The target is heme exporter protein A from Gammaproteobacteria. The site is a mostly helical surface with a short stretch of loop, and the binder is a nanobody.

Target sequence: MPAPLQQAPLLQASQLYCERDERVLFARLDFTLHSGELVQVEGPNGAGKTTLMRSLTGLNQYFEGEVRWRGYSLAQDTTAFHAETLALGHHSGIKLPLTPTENLRWIAAARGISLHDLDARIAFSLDAVGLSGFEHQPAHTLSAGQKRRITLARLFLEPATLWVLDEPFSAIDKAGVAALEGLLGDHIQRGGAALVVTHHDLRLARPHHRLLLGQGRRGEWQWQEAVAA

Starting nanobody: EVQLVESGGGLVQAGGSLRLSCAASGSIGISGVRRWYRQAPGKQRELVASISFFGVTQYVDSVKGRFTISRDNAENTLYLQMNSLKPEDTAVYYCWDYNDYFSGREYWGQGTQVTVSS

Computed backbone of the complex, before any changes:
């Protein structure tokens, strides 16, 4: 039987350069990400991990280089990229006066999610992250871990090919960490892709790539290719 | 198609214990929410216990402290440990799974009989 053809890259980062306050965060940064792959982004605090994630997702425009989604430059059109990407930042982005249900309803509307069962799906997504019983109280009354879970509920509500997750394990207990690792594994197994900023040692069934930032004063970085076991 | 199959029911004396299992036939995956329901003769089906994807459990008051819901990720199996059984726990117990968040599909098992004699 013939070998399967290689899939075209989903995300390509080429010659990325970013400087902040006269400090080079990353320089000449190249990588590709294919269907079924995960990149763990690591580095010391202040190494530019969040800046890289914001640059890759179009939330930071102050960088040089190019990002392509399915071969098309994001400088030309970001519509397909944003439709296929779910980005969860370091800060939750939830509206603290609103309930978990209201937050997710607002996000679904902003994302153009047109489901006739939206409220039922929101309820199941909140139940999935363990917020049953908290759906209708203002988010500011919740613990940091509970607020994090509102954001994580989006993974169950919004279909996406690419997940961009910045510190998703913050304020999550040991059982939640294991559950989120399982969710990441399932996403990758189904042909999705992920970029994950974390210092947590991810325990996944499949090997994953690592991108290490902050490897020197000139924006040096290291790429550790996933190696089949 | 996913098919849920319960096992572990039977006849037991009051004060005894049983462990129910629910296995999925089909592809192995991570369910979002799993629940046990029960239905006594002539009564409506009622929720007994649920476990979220992140492991948060809930129980109906009548079984709290006596029943424990759990899951085994390696075996893709849902469990209900039932201790200190009472005659009023007699019912058909059903496994429930919400396994397709984007389509909103629910899956039910066929049920397993639990009978508690005095």
């Amino acid at each position: 039987m013939p070998a399967p053809l290689q899939q075209a890259p989903l995300l390509q980062a080429s010659q990325l350069y970013c400087e902040r306050d006269e400090r080079v965060l990353f320089a000449r940064l190249d990588f590709t990400l294919h269907s079924g792959e995960l990149v763990q982004v690591e580095g010391p605090n202040g190494a530019g991990k969040t800046t890289l994630m914001r640059s890759l997702t179009g939330l930071n425009q102050y960088f040089e280089g190019e990002v392509r989604w399915r071969g098309y430059s994001l400088a030309q059109d970001t519509t397909a990229f944003h439709a296929e990407t779910l980005a969860l930042g370091h800060h939750s982005g939830i509206k603290l006066p609103l309930t978990p249900t209201e937050n997710l309803r607002w996000i679904a509307a902003a994302r153009g999610i047109s489901l006739h069962d939206l409220d039922a799906r929101i309820a199941f997504s909140l139940d999935a992250v363990g917020l049953s019983g908290f759906e209708h109280q203002p988010a500011h009354t919740l613990s940091a871990g509970q607020k994090r879970r509102i954001t994580l509920a989006r993974l169950f509500l919004e279909p996406a090919t690419l997940w961009v997750l910045d510190e998703p394990f913050s304020a999550i207990d040991k059982a939640g960490v294991a559950a989120l690792e399982g969710l990441l594994g399932d996403h990758i197994q189904r042909g999705g892709a992920a970029l994950v900023v974390t210092h947590h040692d991810l325990r996944l069934a499949r090997p994953h790539h690592r991108l290490l930032l902050g490897q020197g004063r000139r924006g040096e970085w290291q790429w550790q290719e996933a190696v089949a076991a | 198609e996913v098919q849920l199959v319960e096992s572990g029911g039977g006849l037991v004396q009051a004060g005894g214990s049983l462990r129910l299992s629910c296995a999925a036939s089909g592809s192995i995956g991570i369910s979002g929410v799993r629940r046990w329901y029960r239905q006594a003769p002539g009564k409506q089906r009622e929720l007994v216990a649920s476990i979220s994807f992140f492991g948060v459990t809930q129980y109906v008051d009548s079984v709290k402290g006596r029943f424990t819901i759990s899951r085994d990720n390696a075996e893709n199996t849902l469990y209900l440990q039932m201790n200190s059984l009472k005659p009023e726990d007699t019912a058909v117990y059903y496994c429930w799974d919400y396994n397709d968040y984007f389509s909103g599909r629910e899956y039910w098992g066929q049920g397993t009989q639990v009978t508690v004699s005095s």

All structures and outcomes here are computed, not measured. Numbering is sequential along each chain, with no antibody scheme; residues named from 120 upward are the target's, and lower numbers the binder's. Each variant is built on, and compared with, the best design so far, called the reference.

Problem: Trp96 in CDR3 rests against Phe124. Claim: the p.Trp96Tyr variant and the reference are predicted to bind about equally. True or false?

Solution: True, and the reference stays. Tyr96 makes no steady target contact, suggesting that this aromatic pairing contributes little.

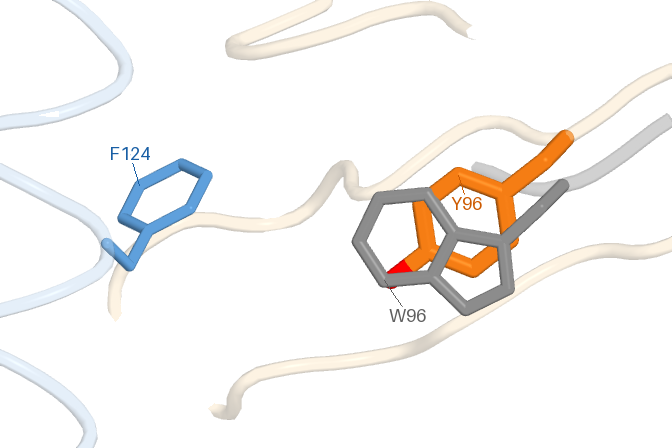
p.Trp96Tyr beside Phe124, with the old side chain gray, the new one orange and the target blue. The close-ups each come from a single predicted structure, whose polar contacts are dashed; the text follows the consensus of the predictions, so the two can differ.

Problem: Ser52 in CDR2 touches Ala128. Is p.Ser52Tyr expected to increase affinity?

Solution: No; a decrease is expected. The variant cannot be placed reliably, perhaps because a large ring does not fit where serine sits.

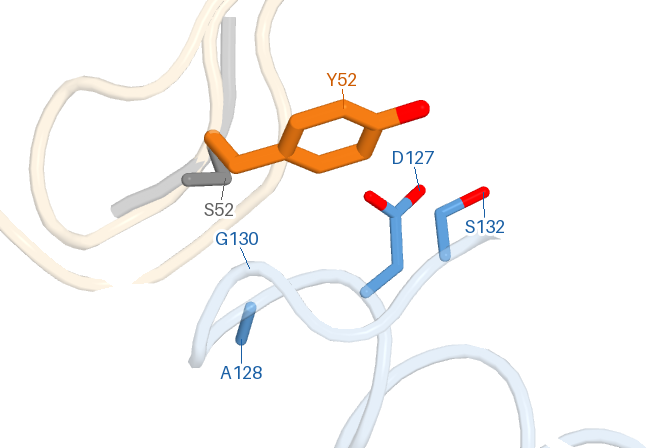
p.Ser52Tyr, laid onto the reference pose, near Asp127, Ala128 and Gly130.

Problem: Gly32 grazes Ala128, Ser52 touches it, Tyr98 meets Phe124, and Tyr101 contacts Arg121 and Phe156. Could you advise whether p.Gly32Met/p.Ser52Gln/p.Tyr98Phe/p.Tyr101His weakens or strengthens the predicted grip?

Solution: It weakens it. No dependable pose emerges, and no single substitution can be blamed.

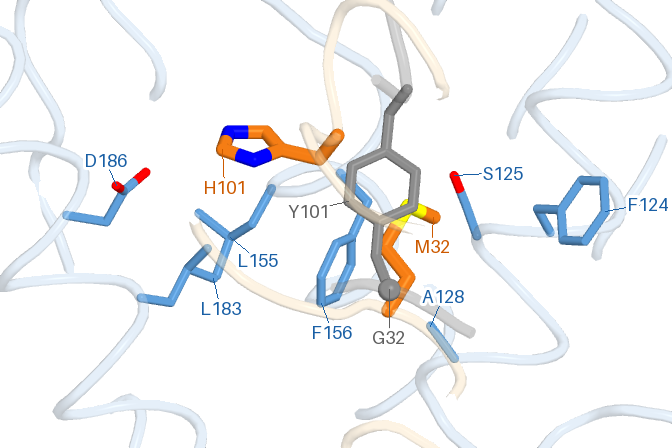
p.Tyr101His and p.Gly32Met near Phe124, Ala128 and Phe156.

Problem: The backbone of Ser103 in CDR3 hydrogen-bonds to Arg121. Would the binder be predicted to bind better or worse after p.Ser103Ile?

Solution: Neither; it should be similar, so serine stays. Ile103 only brushes Arg121, and Phe54 loses Ala179. The hydrogen bond appears dispensable.

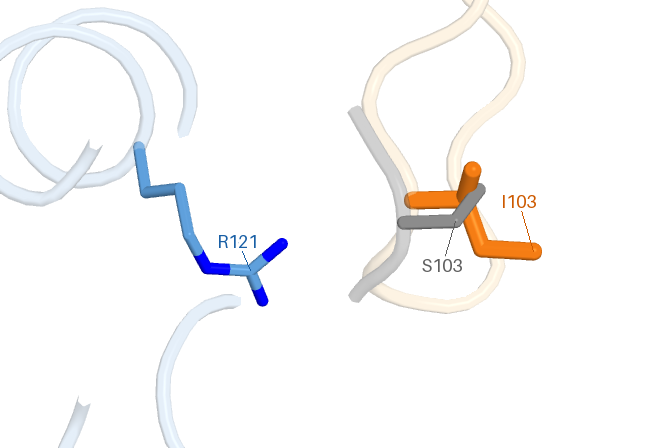
p.Ser103Ile beside Arg121.

Problem: Phe54 in CDR2 shares a backbone hydrogen bond with Ala128 and nestles among Val129, Arg149, Leu152, Gly176 and Ala179. Which direction does predicted affinity move with p.Phe54Gly?

Solution: Downward. The pose becomes uncertain. Glycine probably leaves this largely nonpolar pocket empty and loosens the loop.

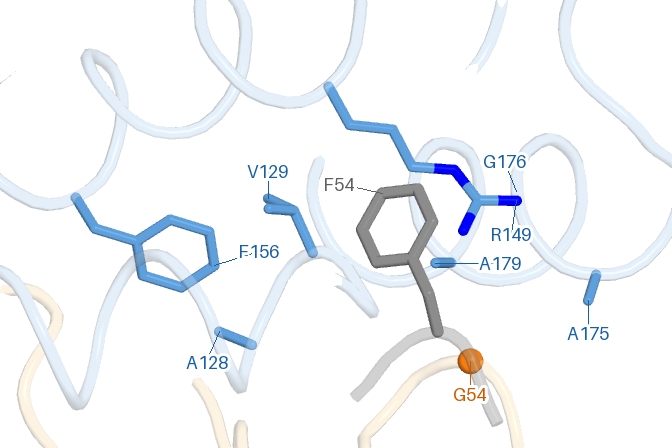
p.Phe54Gly among Val129, Arg149, Gly176 and Ala179.

Problem: Phe53 in CDR2 pairs its backbone with Ala128 and touches Phe156, Ala179 and Leu183. Claim: the p.Phe53Tyr variant and the reference are predicted to bind about equally. True or false?

Solution: False; the variant is predicted to bind far better and becomes the reference. Tyr53 keeps the backbone bond and adds hydrogen bonds to Asp186 and the backbones of Gly182 and Leu183. Ile30 moves from Gly182 to Leu183 and Arg190, Asp100 reaches Phe156, and Tyr101 loses its contacts. The hydroxyl likely helps by finding polar partners at the edge of a hydrophobic patch.

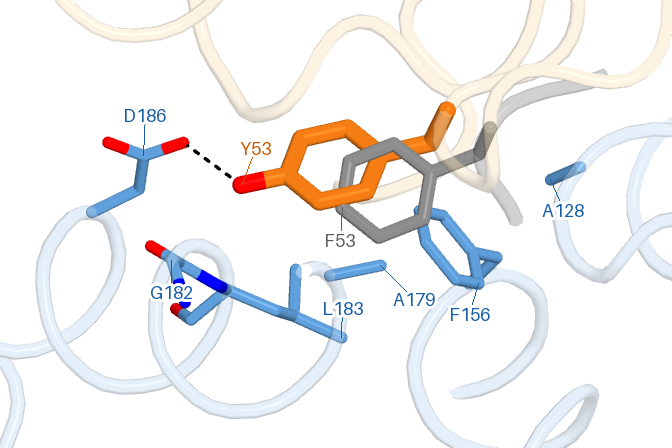
p.Phe53Tyr with Phe156, Gly182, Leu183 and Asp186.

Problem: Asp100 touches Phe156, while Gly55, Asn99 and Gly104 lack steady partners. Is p.Gly55Met/p.Asn99Val/p.Asp100Asn/p.Gly104Ile expected to increase affinity?

Solution: Yes, an increase is expected, and all four are carried forward. In a shifted pose, Met55 meets Ala175, Val99 grazes Phe124, Asn100 touches Phe124 and hydrogen-bonds to Arg121, and Ile104 covers Ala120, Arg121 and Phe124. Added nonpolar contact plausibly helps, though no substitution is tested alone.

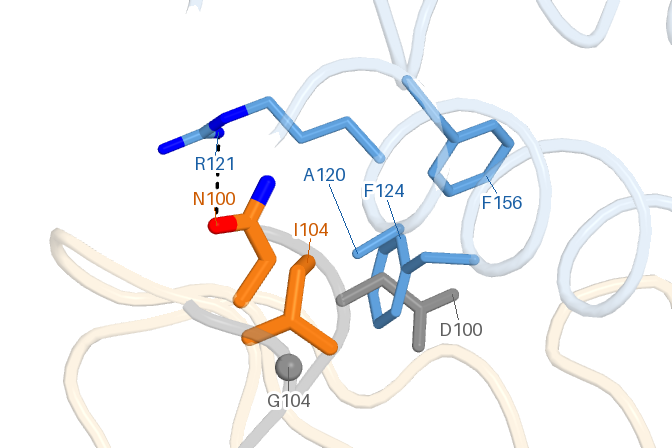
p.Asp100Asn and p.Gly104Ile near Ala120, Arg121 and Phe124, with the old binder laid onto the new pose.

Problem: Ser52 touches Ala128, Tyr53 and Phe54 cover the patch around Phe156 and Ala179, and Tyr98 meets Phe124. Does p.Ser52Ile/p.Tyr53Gly/p.Phe54Ser/p.Tyr98Trp weaken or strengthen the modelled grip?

Solution: It weakens it greatly, leaving no trustworthy pose. Removing both CDR2 rings is a likely cause, although the other substitutions may contribute.

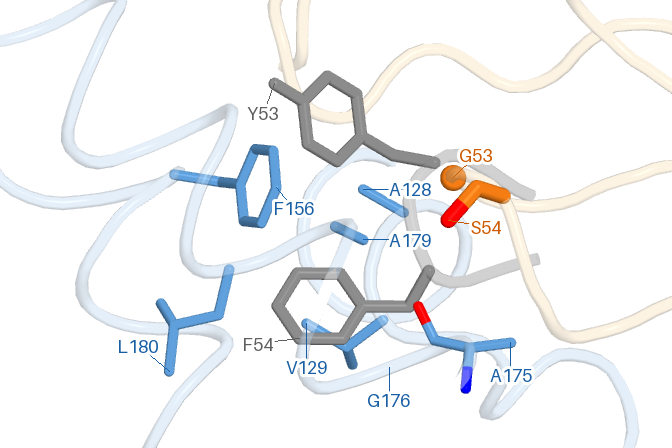
p.Phe54Ser and p.Tyr53Gly, laid onto the reference pose, near Val129, Phe156 and Ala179.

Problem: Ser31 has no steady partner, Gly32 skims Phe124, Asp127 and Ala128, Ser52 touches Ala128, and Tyr53 hydrogen-bonds to Ala128, Leu183 and Asp186. Would predicted binding be better or worse after p.Ser31Gly/p.Gly32Leu/p.Ser52Lys/p.Tyr53Leu?

Solution: Far worse. The binder shifts, with Leu32 against Phe124 and Phe156, Lys52 in a salt bridge with Asp127, and Leu53 against Ala179 and Leu183. Positions 53 and 54 both lose their backbone bonds to Ala128, which may outweigh the new contacts.

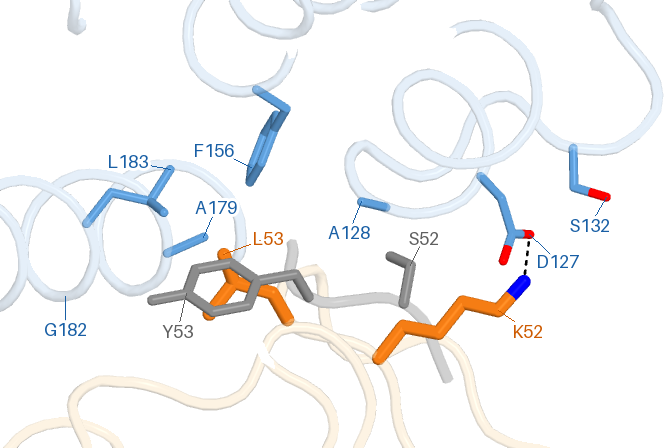
p.Tyr53Leu and p.Ser52Lys near Asp127, Ala128 and Leu183.

Problem: Phe54 now contacts Val129, Arg149, Leu152, Phe156, Gly176, Ala179 and Leu180. Which direction does predicted affinity move with p.Phe54Leu?

Solution: Upward, making this the reference. Leu54 retains the Ala128 backbone bond and touches Val129, Ala179 and Leu180, while Met55 takes over Ala179 from Tyr53. The shorter contact list does not explain the gain; a branched aliphatic side chain may simply fit more comfortably.

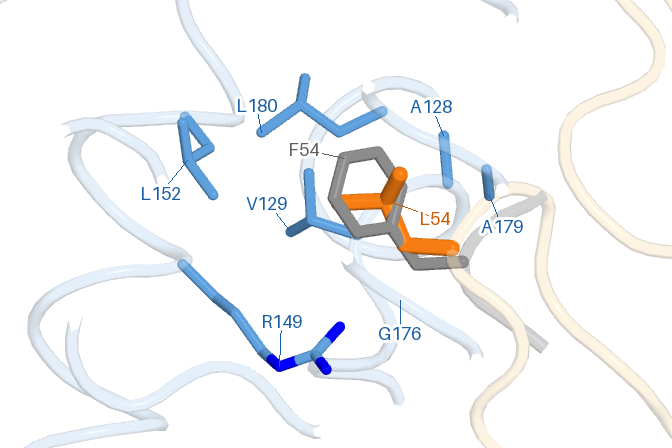
p.Phe54Leu among Val129, Ala179 and Leu180.

Problem: Ile30 touches Phe124 and Phe156, Leu54 occupies the Val129 pocket, Val56 meets Gly130, and Asn100 contacts Arg121 and Phe124. Claim: p.Ile30Val/p.Leu54Trp/p.Val56Gln/p.Asn100Phe leaves predicted binding about equal. True or false?

Solution: False; predicted binding is far worse. In an altered pose, Val30 meets Leu183, Trp54 spreads across the pocket, and Gln56 stays on Gly130. Phe100 gains Phe156 but lacks the Arg121 hydrogen bond, Met55 loses its contacts, and Ile104 loses Ala120. The larger rings may displace their neighbours.

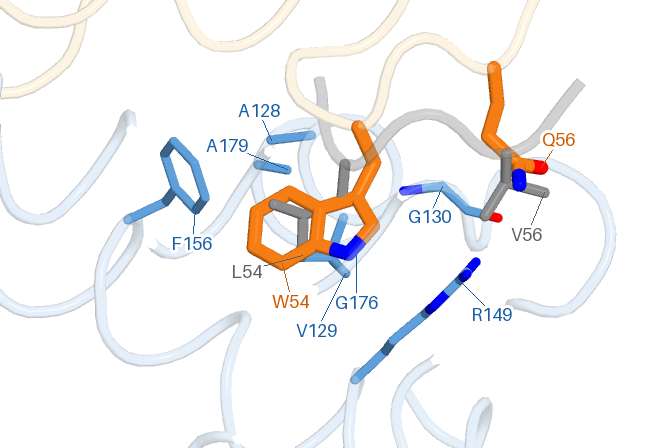
p.Leu54Trp and p.Val56Gln near Val129, Gly130 and Arg149.

Problem: Tyr98 in CDR3 lies against Phe124. Is p.Tyr98His expected to increase affinity?

Solution: No; essentially no change is expected, and the reference stands. His98 also lies against Phe124, so either ring seems adequate.

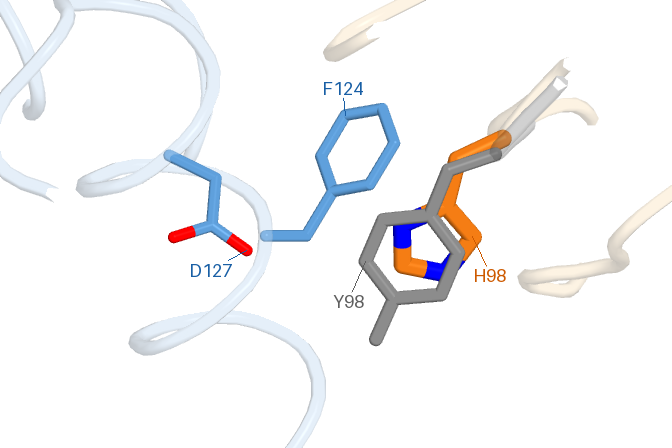
p.Tyr98His beside Phe124 and Asp127.

Problem: Gly32 in CDR1 lightly brushes Phe124, Asp127 and Ala128. Could you advise whether p.Gly32Ala weakens or strengthens the predicted grip?

Solution: Neither, so glycine remains. Ala32 sits more snugly against the same residues, but Ser52 loses Ala128, possibly cancelling the benefit.

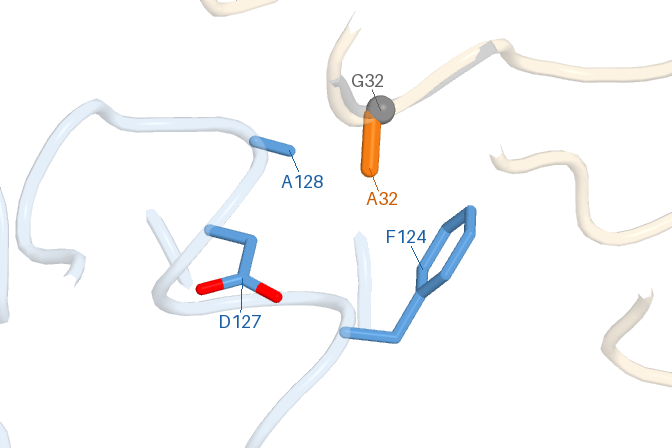
p.Gly32Ala beside Phe124, Asp127 and Ala128.

Problem: Leu54 touches Val129, Ala179 and Leu180, while Asn100, Phe102 and Ile104 all contact Arg121. Would predicted binding be better or worse after p.Leu54His/p.Asn100Ser/p.Phe102Leu/p.Ile104Leu?

Solution: Far worse, with no reliable placement. Polar histidine may suit the nonpolar pocket poorly, but its effect cannot be separated from the CDR3 changes.

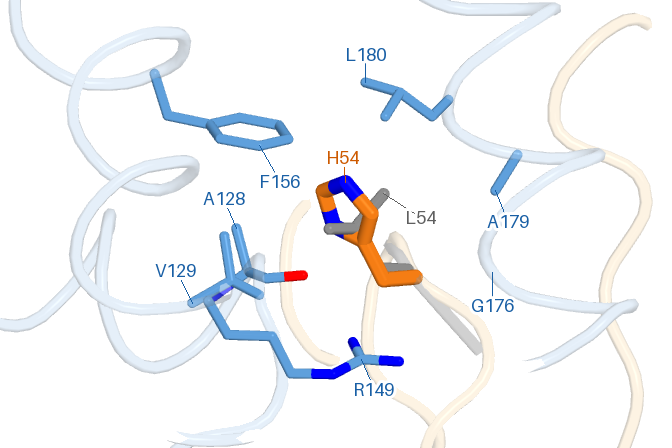
p.Leu54His, laid onto the reference pose, near Val129, Ala179 and Leu180.

Problem: Ser52 touches Ala128, Tyr53 and Leu54 hydrogen-bond to its backbone, and Ile104 covers Ala120, Arg121 and Phe124. Which direction does predicted affinity move with p.Ser52Ala/p.Tyr53Ile/p.Leu54Trp/p.Ile104Trp?

Solution: Downward. The pose moves: Ala52 keeps Ala128, Ile53 meets Ala179 and Leu183, Trp54 reaches Arg149 and Leu152, and Trp104 misses Ala120. Both backbone bonds to Ala128 disappear, again suggesting that hydrophobic contact cannot replace them.

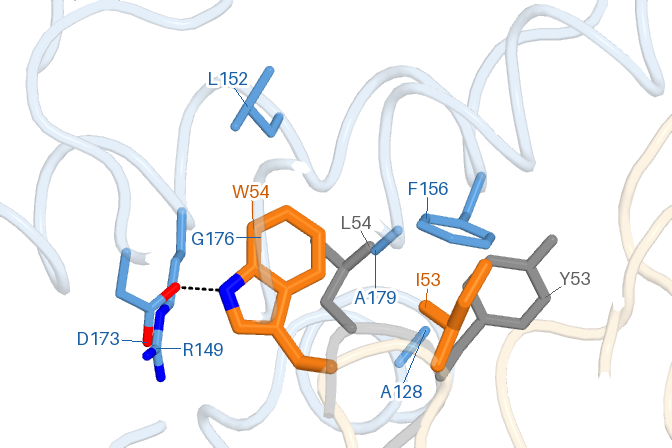
p.Leu54Trp and p.Tyr53Ile near Ala128, Arg149, Leu152 and Ala179.

Problem: In CDR1, Ile30 touches Phe124 and Phe156, Val33 meets Asp127, and Arg34 has no steady partner; in CDR3, Tyr98 rests on Phe124. Claim: p.Ile30Arg/p.Val33Leu/p.Arg34Met/p.Tyr98His leaves predicted binding about equal. True or false?

Solution: False; predicted binding is better, and all four are kept. Arg30 touches Phe156 and forms a salt bridge with Asp186, despite the like charge of nearby Arg190. Leu33 stays on Asp127, Met34 makes no steady contact, and Tyr53 regains Ala179. His98 keeps Phe124 and hydrogen-bonds to Asp127. Engaging both aspartates may explain the gain, although p.Tyr98His alone is neutral.

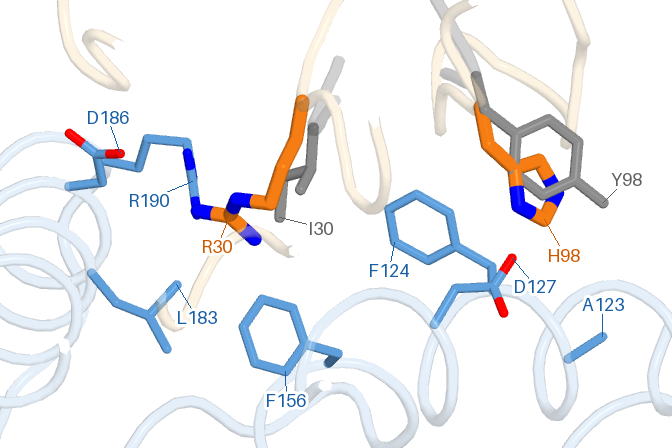
p.Ile30Arg and p.Tyr98His near Phe124, Asp127, Asp186 and Arg190.

This last variant is the best overall, and is predicted to bind far better than the starting nanobody.

Final sequence: EVQLVESGGGLVQAGGSLRLSCAASGSIGRSGLMRWYRQAPGKQRELVASISYLMVTQYVDSVKGRFTISRDNAENTLYLQMNSLKPEDTAVYYCWDHVNYFSIREYWGQGTQVTVSS

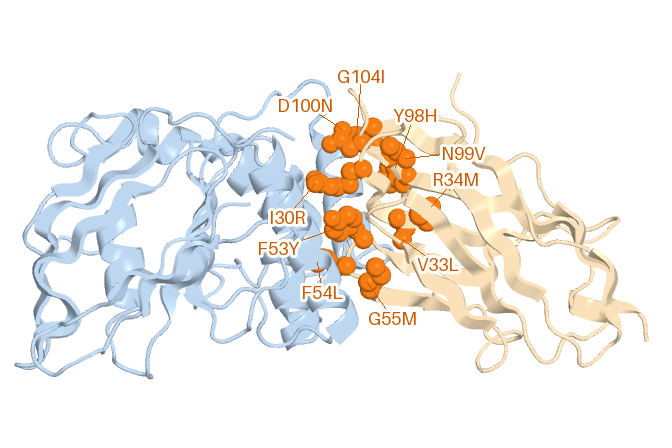
The final complex, with the target pale blue, the binder pale orange and side chains that differ from the start as orange spheres.

The predictions favor an interface centred on CDR2, with the backbones of positions 53 and 54 hydrogen-bonded to Ala128. At 53 they favor tyrosine against Phe156 and Leu183, although its extra hydrogen bonds do not persist in the final model. At 54 they favor leucine, a medium-sized hydrophobe, against Val129, Ala179 and Leu180. Single substitutions support both choices.

Around this core, with support only from combined substitutions, they favor nonpolar Met55 over Ala175 and Ala179, Asn100 and Ile104 around Phe124, and polar partners for the target's aspartates: Arg30 for Asp186 and His98 for Asp127. They disfavor a bulky ring at 52 and glycine at 54, as well as the tested combinations that remove Tyr53 or put tryptophan or a polar side chain at 54.